Designing a nanobody against a DUF3786 domain-containing protein from Chloroflexota

Target sequence: MGLKDKKLVNLQEIEGAVSPHTRQIDMALKTRKEALEYVADVPKLAEFIGGKAESLGIGEDWAISKEIFPGVQVFFIFNRADDEFPSNLRVLFSGDRIKLMKGEDLAGFVILYVIHMLRYVRDSNPGKQLPEVCYRV

Starting nanobody, numbered sequentially: EVQLVESGGGLVKPGGSLRLSCAASGFTDENYTDAWFRQAPGKEREFVSKIDSFGYTDYADSVKGRFTISRDNAKNSLYLQMNSLRAEDTAVYYCARRTYRRGRKITIWGQGTLVTVSS

All structures and binding outcomes here come from a predictive model, not from measurement.

1. Binder Phe54, in CDR2, rests against target Leu3, Arg90 and Leu92, and its backbone hydrogen-bonds to Asn10. What does F54W do?

Prediction: The variant ranks about the same, so the starting design remains the baseline. Tryptophan keeps these contacts and adds target Ile58, suggesting that either aromatic ring fits.

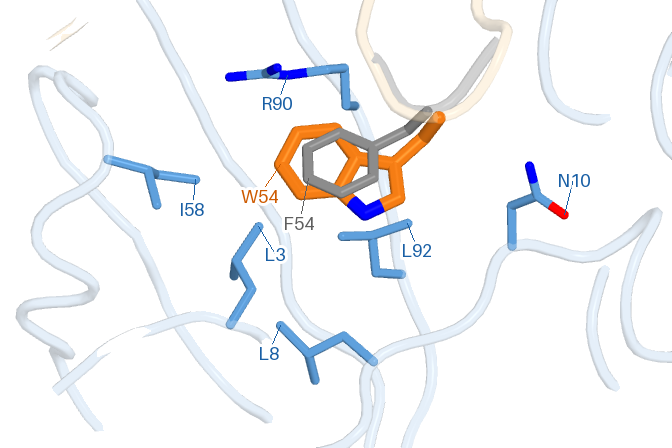
F54W near target Leu3, Arg90 and Leu92, with the old side chain gray, the new one orange and target residues blue. Each close-up shows one of several predicted models, with close polar atoms joined by dashes; some don't hold up in repeat predictions, and the text doesn't count them.

2. In CDR3, binder Arg98 forms salt bridges with target Asp82 and Glu84 and touches Phe85, while binder Tyr100 meets target Gly59. How does R98N with Y100G fare?

Prediction: It ranks far worse, and the nanobody cannot be placed reliably. Lost charge pairing or a floppier loop could be responsible.

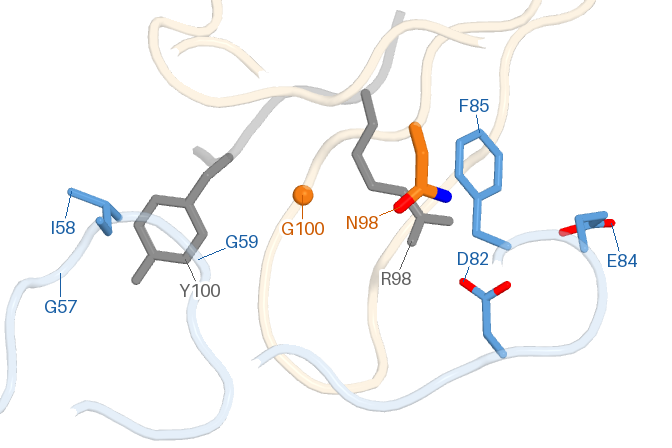
R98N and Y100G, with target Gly59, Asp82, Glu84 and Phe85.

3. Binder Tyr56 lies against target Leu29 and Arg90 and hydrogen-bonds to the Val91 backbone. What if Y56D is combined with Y100V, beside target Gly59?

Prediction: The pair is expected to enhance affinity and becomes the baseline. Asp56 still touches target Arg90, and Val100 target Gly59. Binder Phe54 gains target Ile58, and binder Asp58 pairs with target Lys30. An acid may suit the basic surroundings, but neither change can be credited alone.

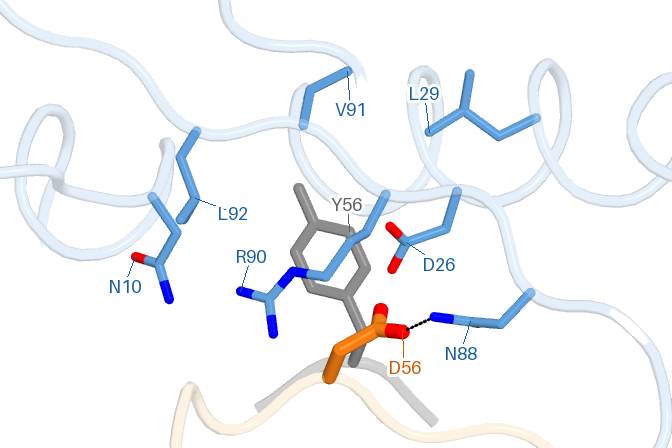
Y56D, with target Asp26, Leu29, Arg90 and Val91.

4. Binder Asn31, in CDR1, touches target Ile58. What follows from N31Y?

Prediction: The variant is predicted to bind better and is carried forward. Tyr31 reaches both Leu3 and Ile58 of the target, probably because its broad ring can span the two nonpolar side chains.

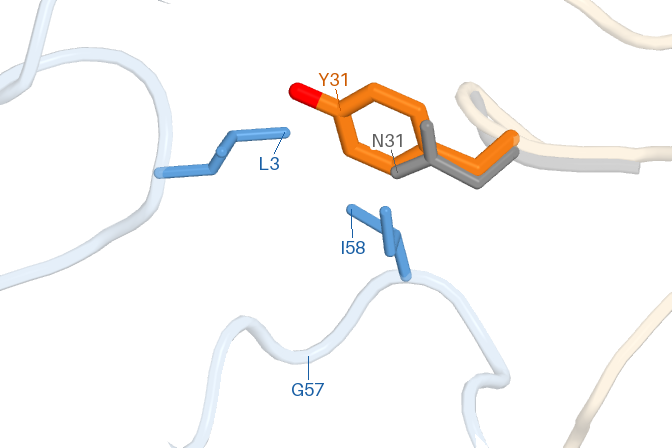
N31Y, with target Leu3, Gly57 and Ile58.

5. Binder Thr33 only grazes target Phe85, and binder Lys105 forms a salt bridge with target Asp61. What is the effect of T33W with K105W?

Prediction: The calculation strongly disfavors the pair and finds no dependable binding arrangement. Tryptophan cannot replace the salt bridge, and two bulky rings may crowd the interface.

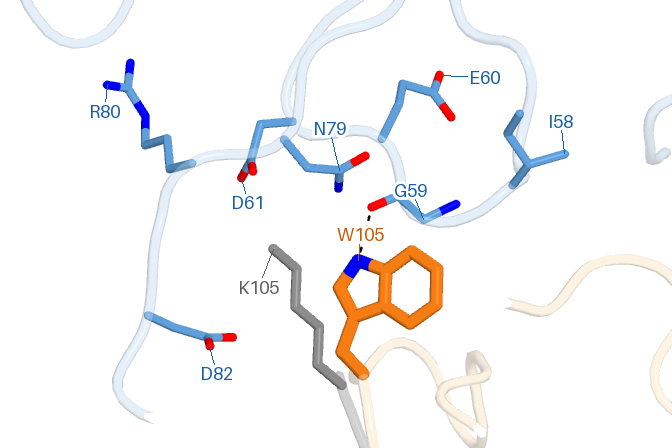
K105W, with target Gly59, Asp61 and Asn79.

6. Binder Asp52 forms a salt bridge with target Arg90. How does D52Y compare with the baseline?

Prediction: It ranks worse. Tyr52 touches target Arg90 and hydrogen-bonds to Asn88, but these contacts apparently do not repay the lost charge pair.

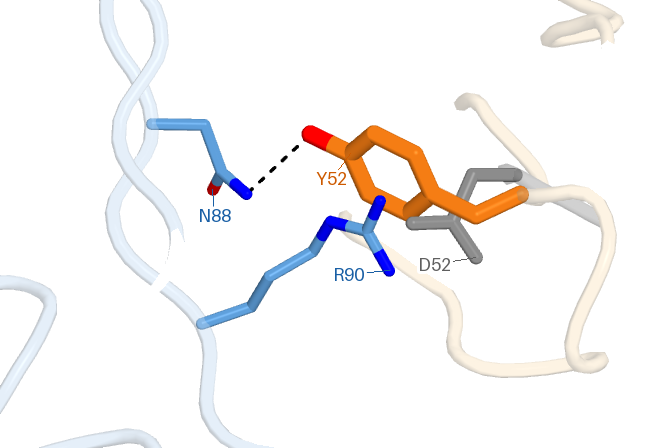
D52Y, with target Asn88 and Arg90.

7. Binder Asp58 touches target Lys30 and pairs with Lys33, while binder Arg98 engages target Asp82, Glu84 and Phe85. What happens with D58E and R98Y?

Prediction: A large reduction in affinity is expected, and no reliable complex emerges. Because D58E preserves charge, losing arginine is the likelier cause, though the changes are not separated.

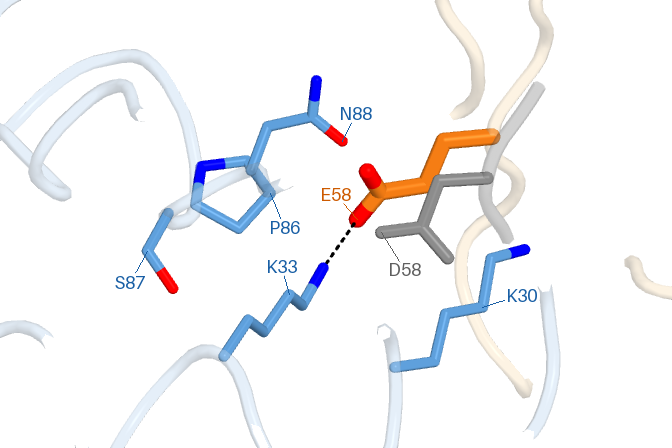
D58E, with target Lys30 and Lys33.

8. Binder Tyr31 spans target Leu3 and Ile58. What does Y31R do?

Prediction: The predicted effect is negative. Arg31 keeps target Leu3 but loses Ile58, and a flexible, charged side chain probably covers this nonpolar patch less well.

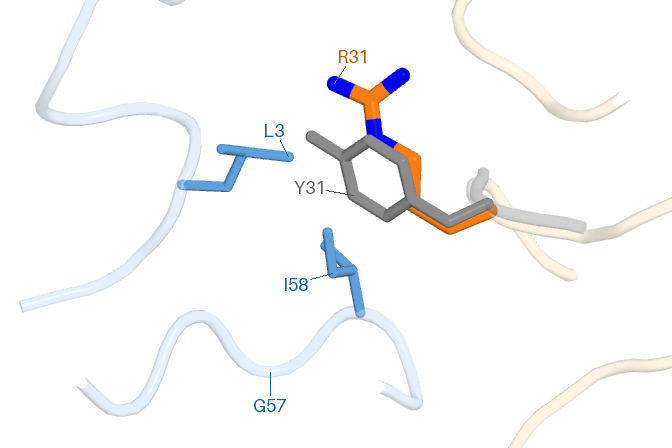
Y31R, with target Leu3 and Ile58.

9. Binder Asp56 touches target Arg90 but lies near the like-charged Asp26, and binder Arg98 bridges target Asp82 and Glu84. How does D56K with R98K fare?

Prediction: It ranks far worse. Lys56 still touches target Arg90, and Lys98 keeps the salt bridges and the contact with target Phe85, so the contacts do not explain the drop. Repulsion near Arg90 or the loss of arginine's flat, hydrogen-bonding tip may contribute.

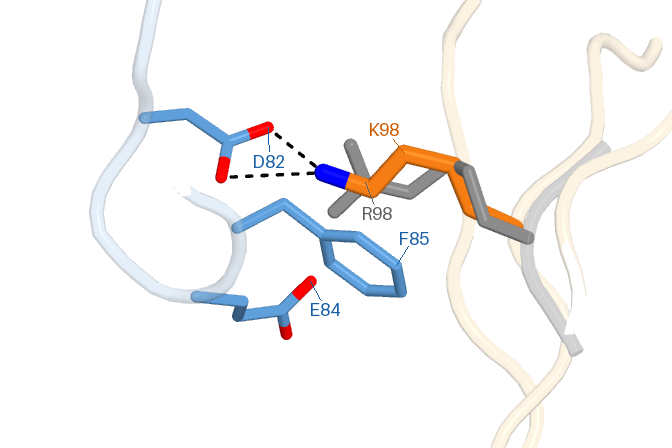
R98K, with target Asp82, Glu84 and Phe85.

10. Binder Phe54 now sits against target Leu3, Ile58 and Leu92, with its backbone bonded to Asn10. What follows from F54I?

Prediction: The variant is predicted to bind worse. Ile54 touches target Leu3, Arg90 and Leu92 but loses Ile58 and the Asn10 hydrogen bond. Since tryptophan is tolerated, the site seems to prefer an aromatic ring.

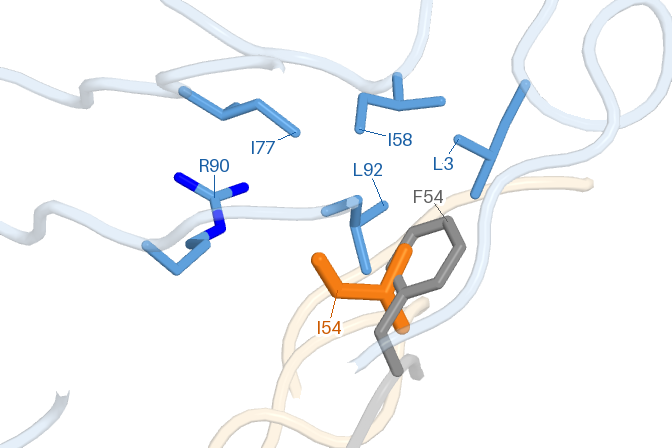
F54I, with target Leu3, Ile58, Arg90 and Leu92.

11. Binder Asp52 pairs with target Arg90, and the backbone of binder Thr57 hydrogen-bonds to target Lys30. What do D52Q and T57Y do together?

Prediction: They are disfavored by the calculation. Gln52 offers target Arg90 a hydrogen bond in place of a salt bridge, and Tyr57 makes no lasting contact with the target. Either loss could matter.

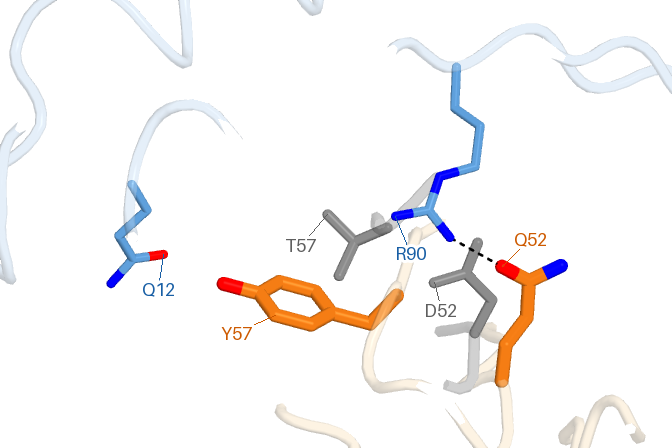
D52Q and T57Y, with target Gln12 and Arg90.

12. Binder Thr107, in CDR3, hydrogen-bonds to target Glu84. How does T107Y rank?

Prediction: It ranks far worse. Tyr107 hydrogen-bonds to target Asp82 and leans on Glu84 and Phe85, but binder Arg98 loses its salt bridge to Glu84. Although binder Arg45 picks up that acid, the large ring probably disrupts a more favorable arrangement.

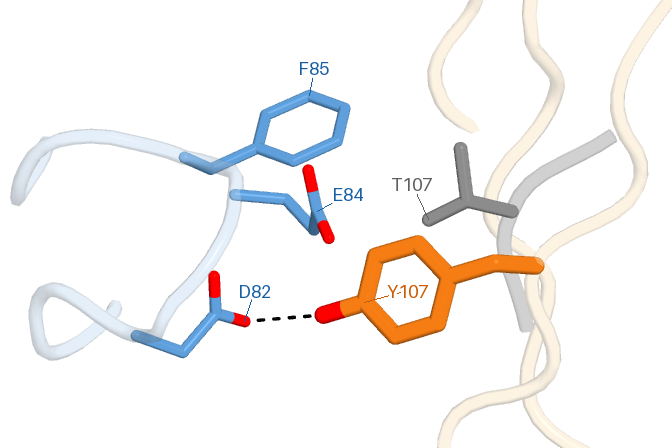
T107Y, with target Asp82, Glu84 and Phe85.

13. Binder Thr33 makes only glancing contact with target Phe85. What is the effect of T33V?

Prediction: The predicted effect is about neutral, and the baseline stays. Valine is similar in size and also just brushes Phe85. Elsewhere, target Ile58 trades binder Phe54 for Val100, and binder Lys105 hydrogen-bonds to the backbone of target Gly59, without evident net benefit.

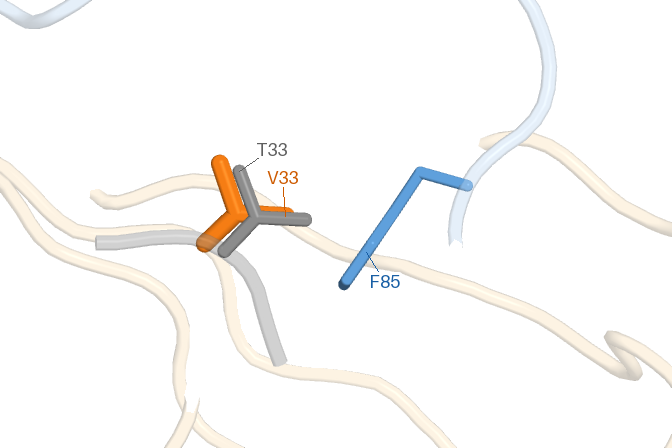
T33V, with target Phe85.

14. Binder Tyr31 covers target Leu3 and Ile58. What happens with Y31M?

Prediction: The change is expected to reduce affinity. Met31 keeps only target Ile58. Asparagine, arginine and methionine each reach just one side of this patch, so spanning it seems to be tyrosine's advantage.

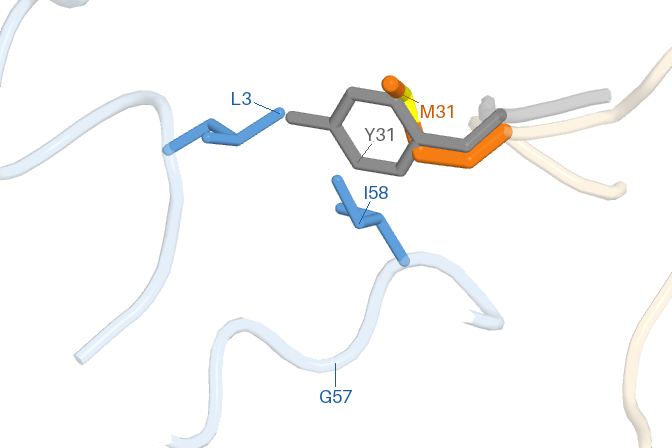
Y31M, with target Leu3 and Ile58.

15. Binder Asp56 lies against target Arg90, close to the negative charge of target Asp26. What does D56R do?

Prediction: The variant is predicted to bind much worse. Arg56 gains a salt bridge to target Asp26 and a hydrogen bond to the Leu89 backbone, so contacts alone would mislead. It also stays against target Arg90, where repulsion may outweigh those gains, consistent with the lysine in variant 9.

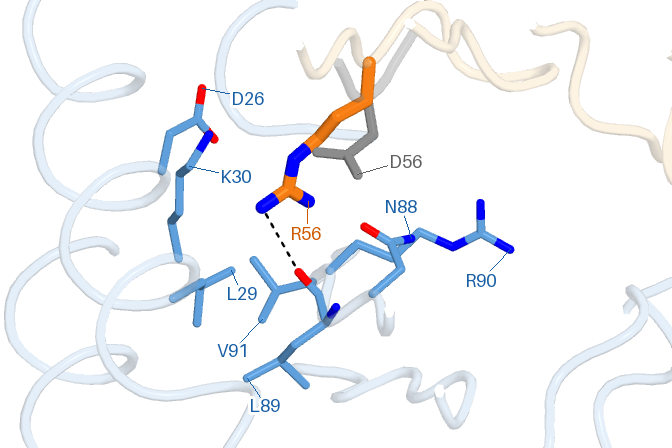
D56R, with target Asp26, Leu89 and Arg90.

16. Binder Thr33 skims target Phe85, and binder Gly55 has no consistent target partner. How does T33V with G55D fare?

Prediction: The pair is favored by the calculation and becomes the baseline. Val33 only brushes target Phe85, and Asp55 target Asn10, while binder Val100 shifts to target Ile58 and binder Lys105 settles against target Gly59. T33V alone is neutral, which points to G55D or the combination. Similar shifts occur in variant 13, so the contacts leave the gain unexplained.

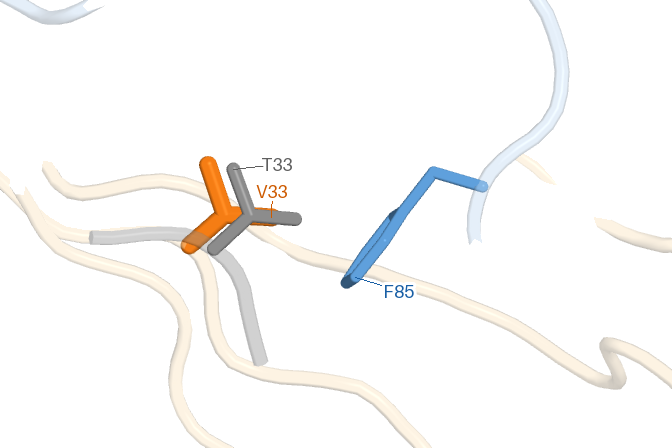
T33V, with target Phe85.

17. Binder Arg98 holds target Asp82, Glu84 and Phe85, and binder Val100 touches target Ile58. What follows from R98H with V100F?

Prediction: The predicted effect is strongly negative, and the nanobody's position becomes uncertain. Histidine, shorter and mostly uncharged, probably cannot bridge the acids, though phenylalanine's bulk may also contribute.

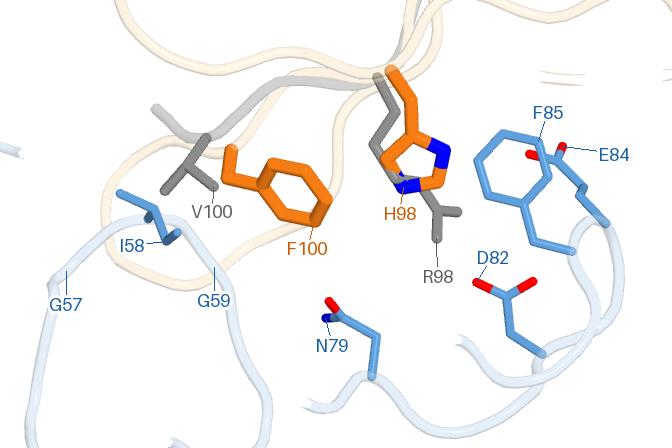
R98H and V100F, with target Ile58, Asp82, Glu84 and Phe85.

The best design is variant 16, carrying N31Y, T33V, G55D, Y56D and Y100V. It ranks far better than the starting nanobody, and its interface is predicted with confidence.

Final sequence: EVQLVESGGGLVKPGGSLRLSCAASGFTDEYYVDAWFRQAPGKEREFVSKIDSFDDTDYADSVKGRFTISRDNAKNSLYLQMNSLRAEDTAVYYCARRTVRRGRKITIWGQGTLVTVSS

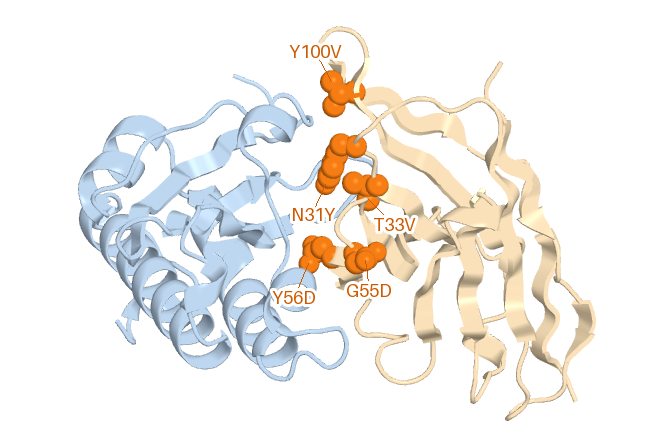
The final complex, with the target pale blue, the binder pale orange and side chains that differ from the start as orange spheres.

Against this target, the predictions favor aromatic rings on the nonpolar surface: tyrosine at binder position 31 to span target Leu3 and Ile58, and phenylalanine or tryptophan at 54 against target Leu3 and Leu92. They also favor an acidic CDR2, with binder Asp52 paired to target Arg90 and binder Asp58 to target Lys30. Binder Asp55, Asp56 and the compact Val100 belong to the favored design too, though each enters alongside another change.

At the target's loop of Asp82, Glu84 and Phe85, the predictions favor keeping binder Arg98 and the small, polar Thr107. Every variant replacing Arg98 ranks far worse, although each carries a second change. Binder Lys105 pairs with target Asp61, and binder Ala35, Phe37, Phe47 and Trp109, never varied, cradle target residues 84 to 86.

The calculations disfavor a positive charge at binder position 56, loss of the acid at 52, a bulky ring at 107, and the nonaromatic residues tried at 31 and 54. New contacts are a poor guide when they disturb existing charge pairs or bring like charges together.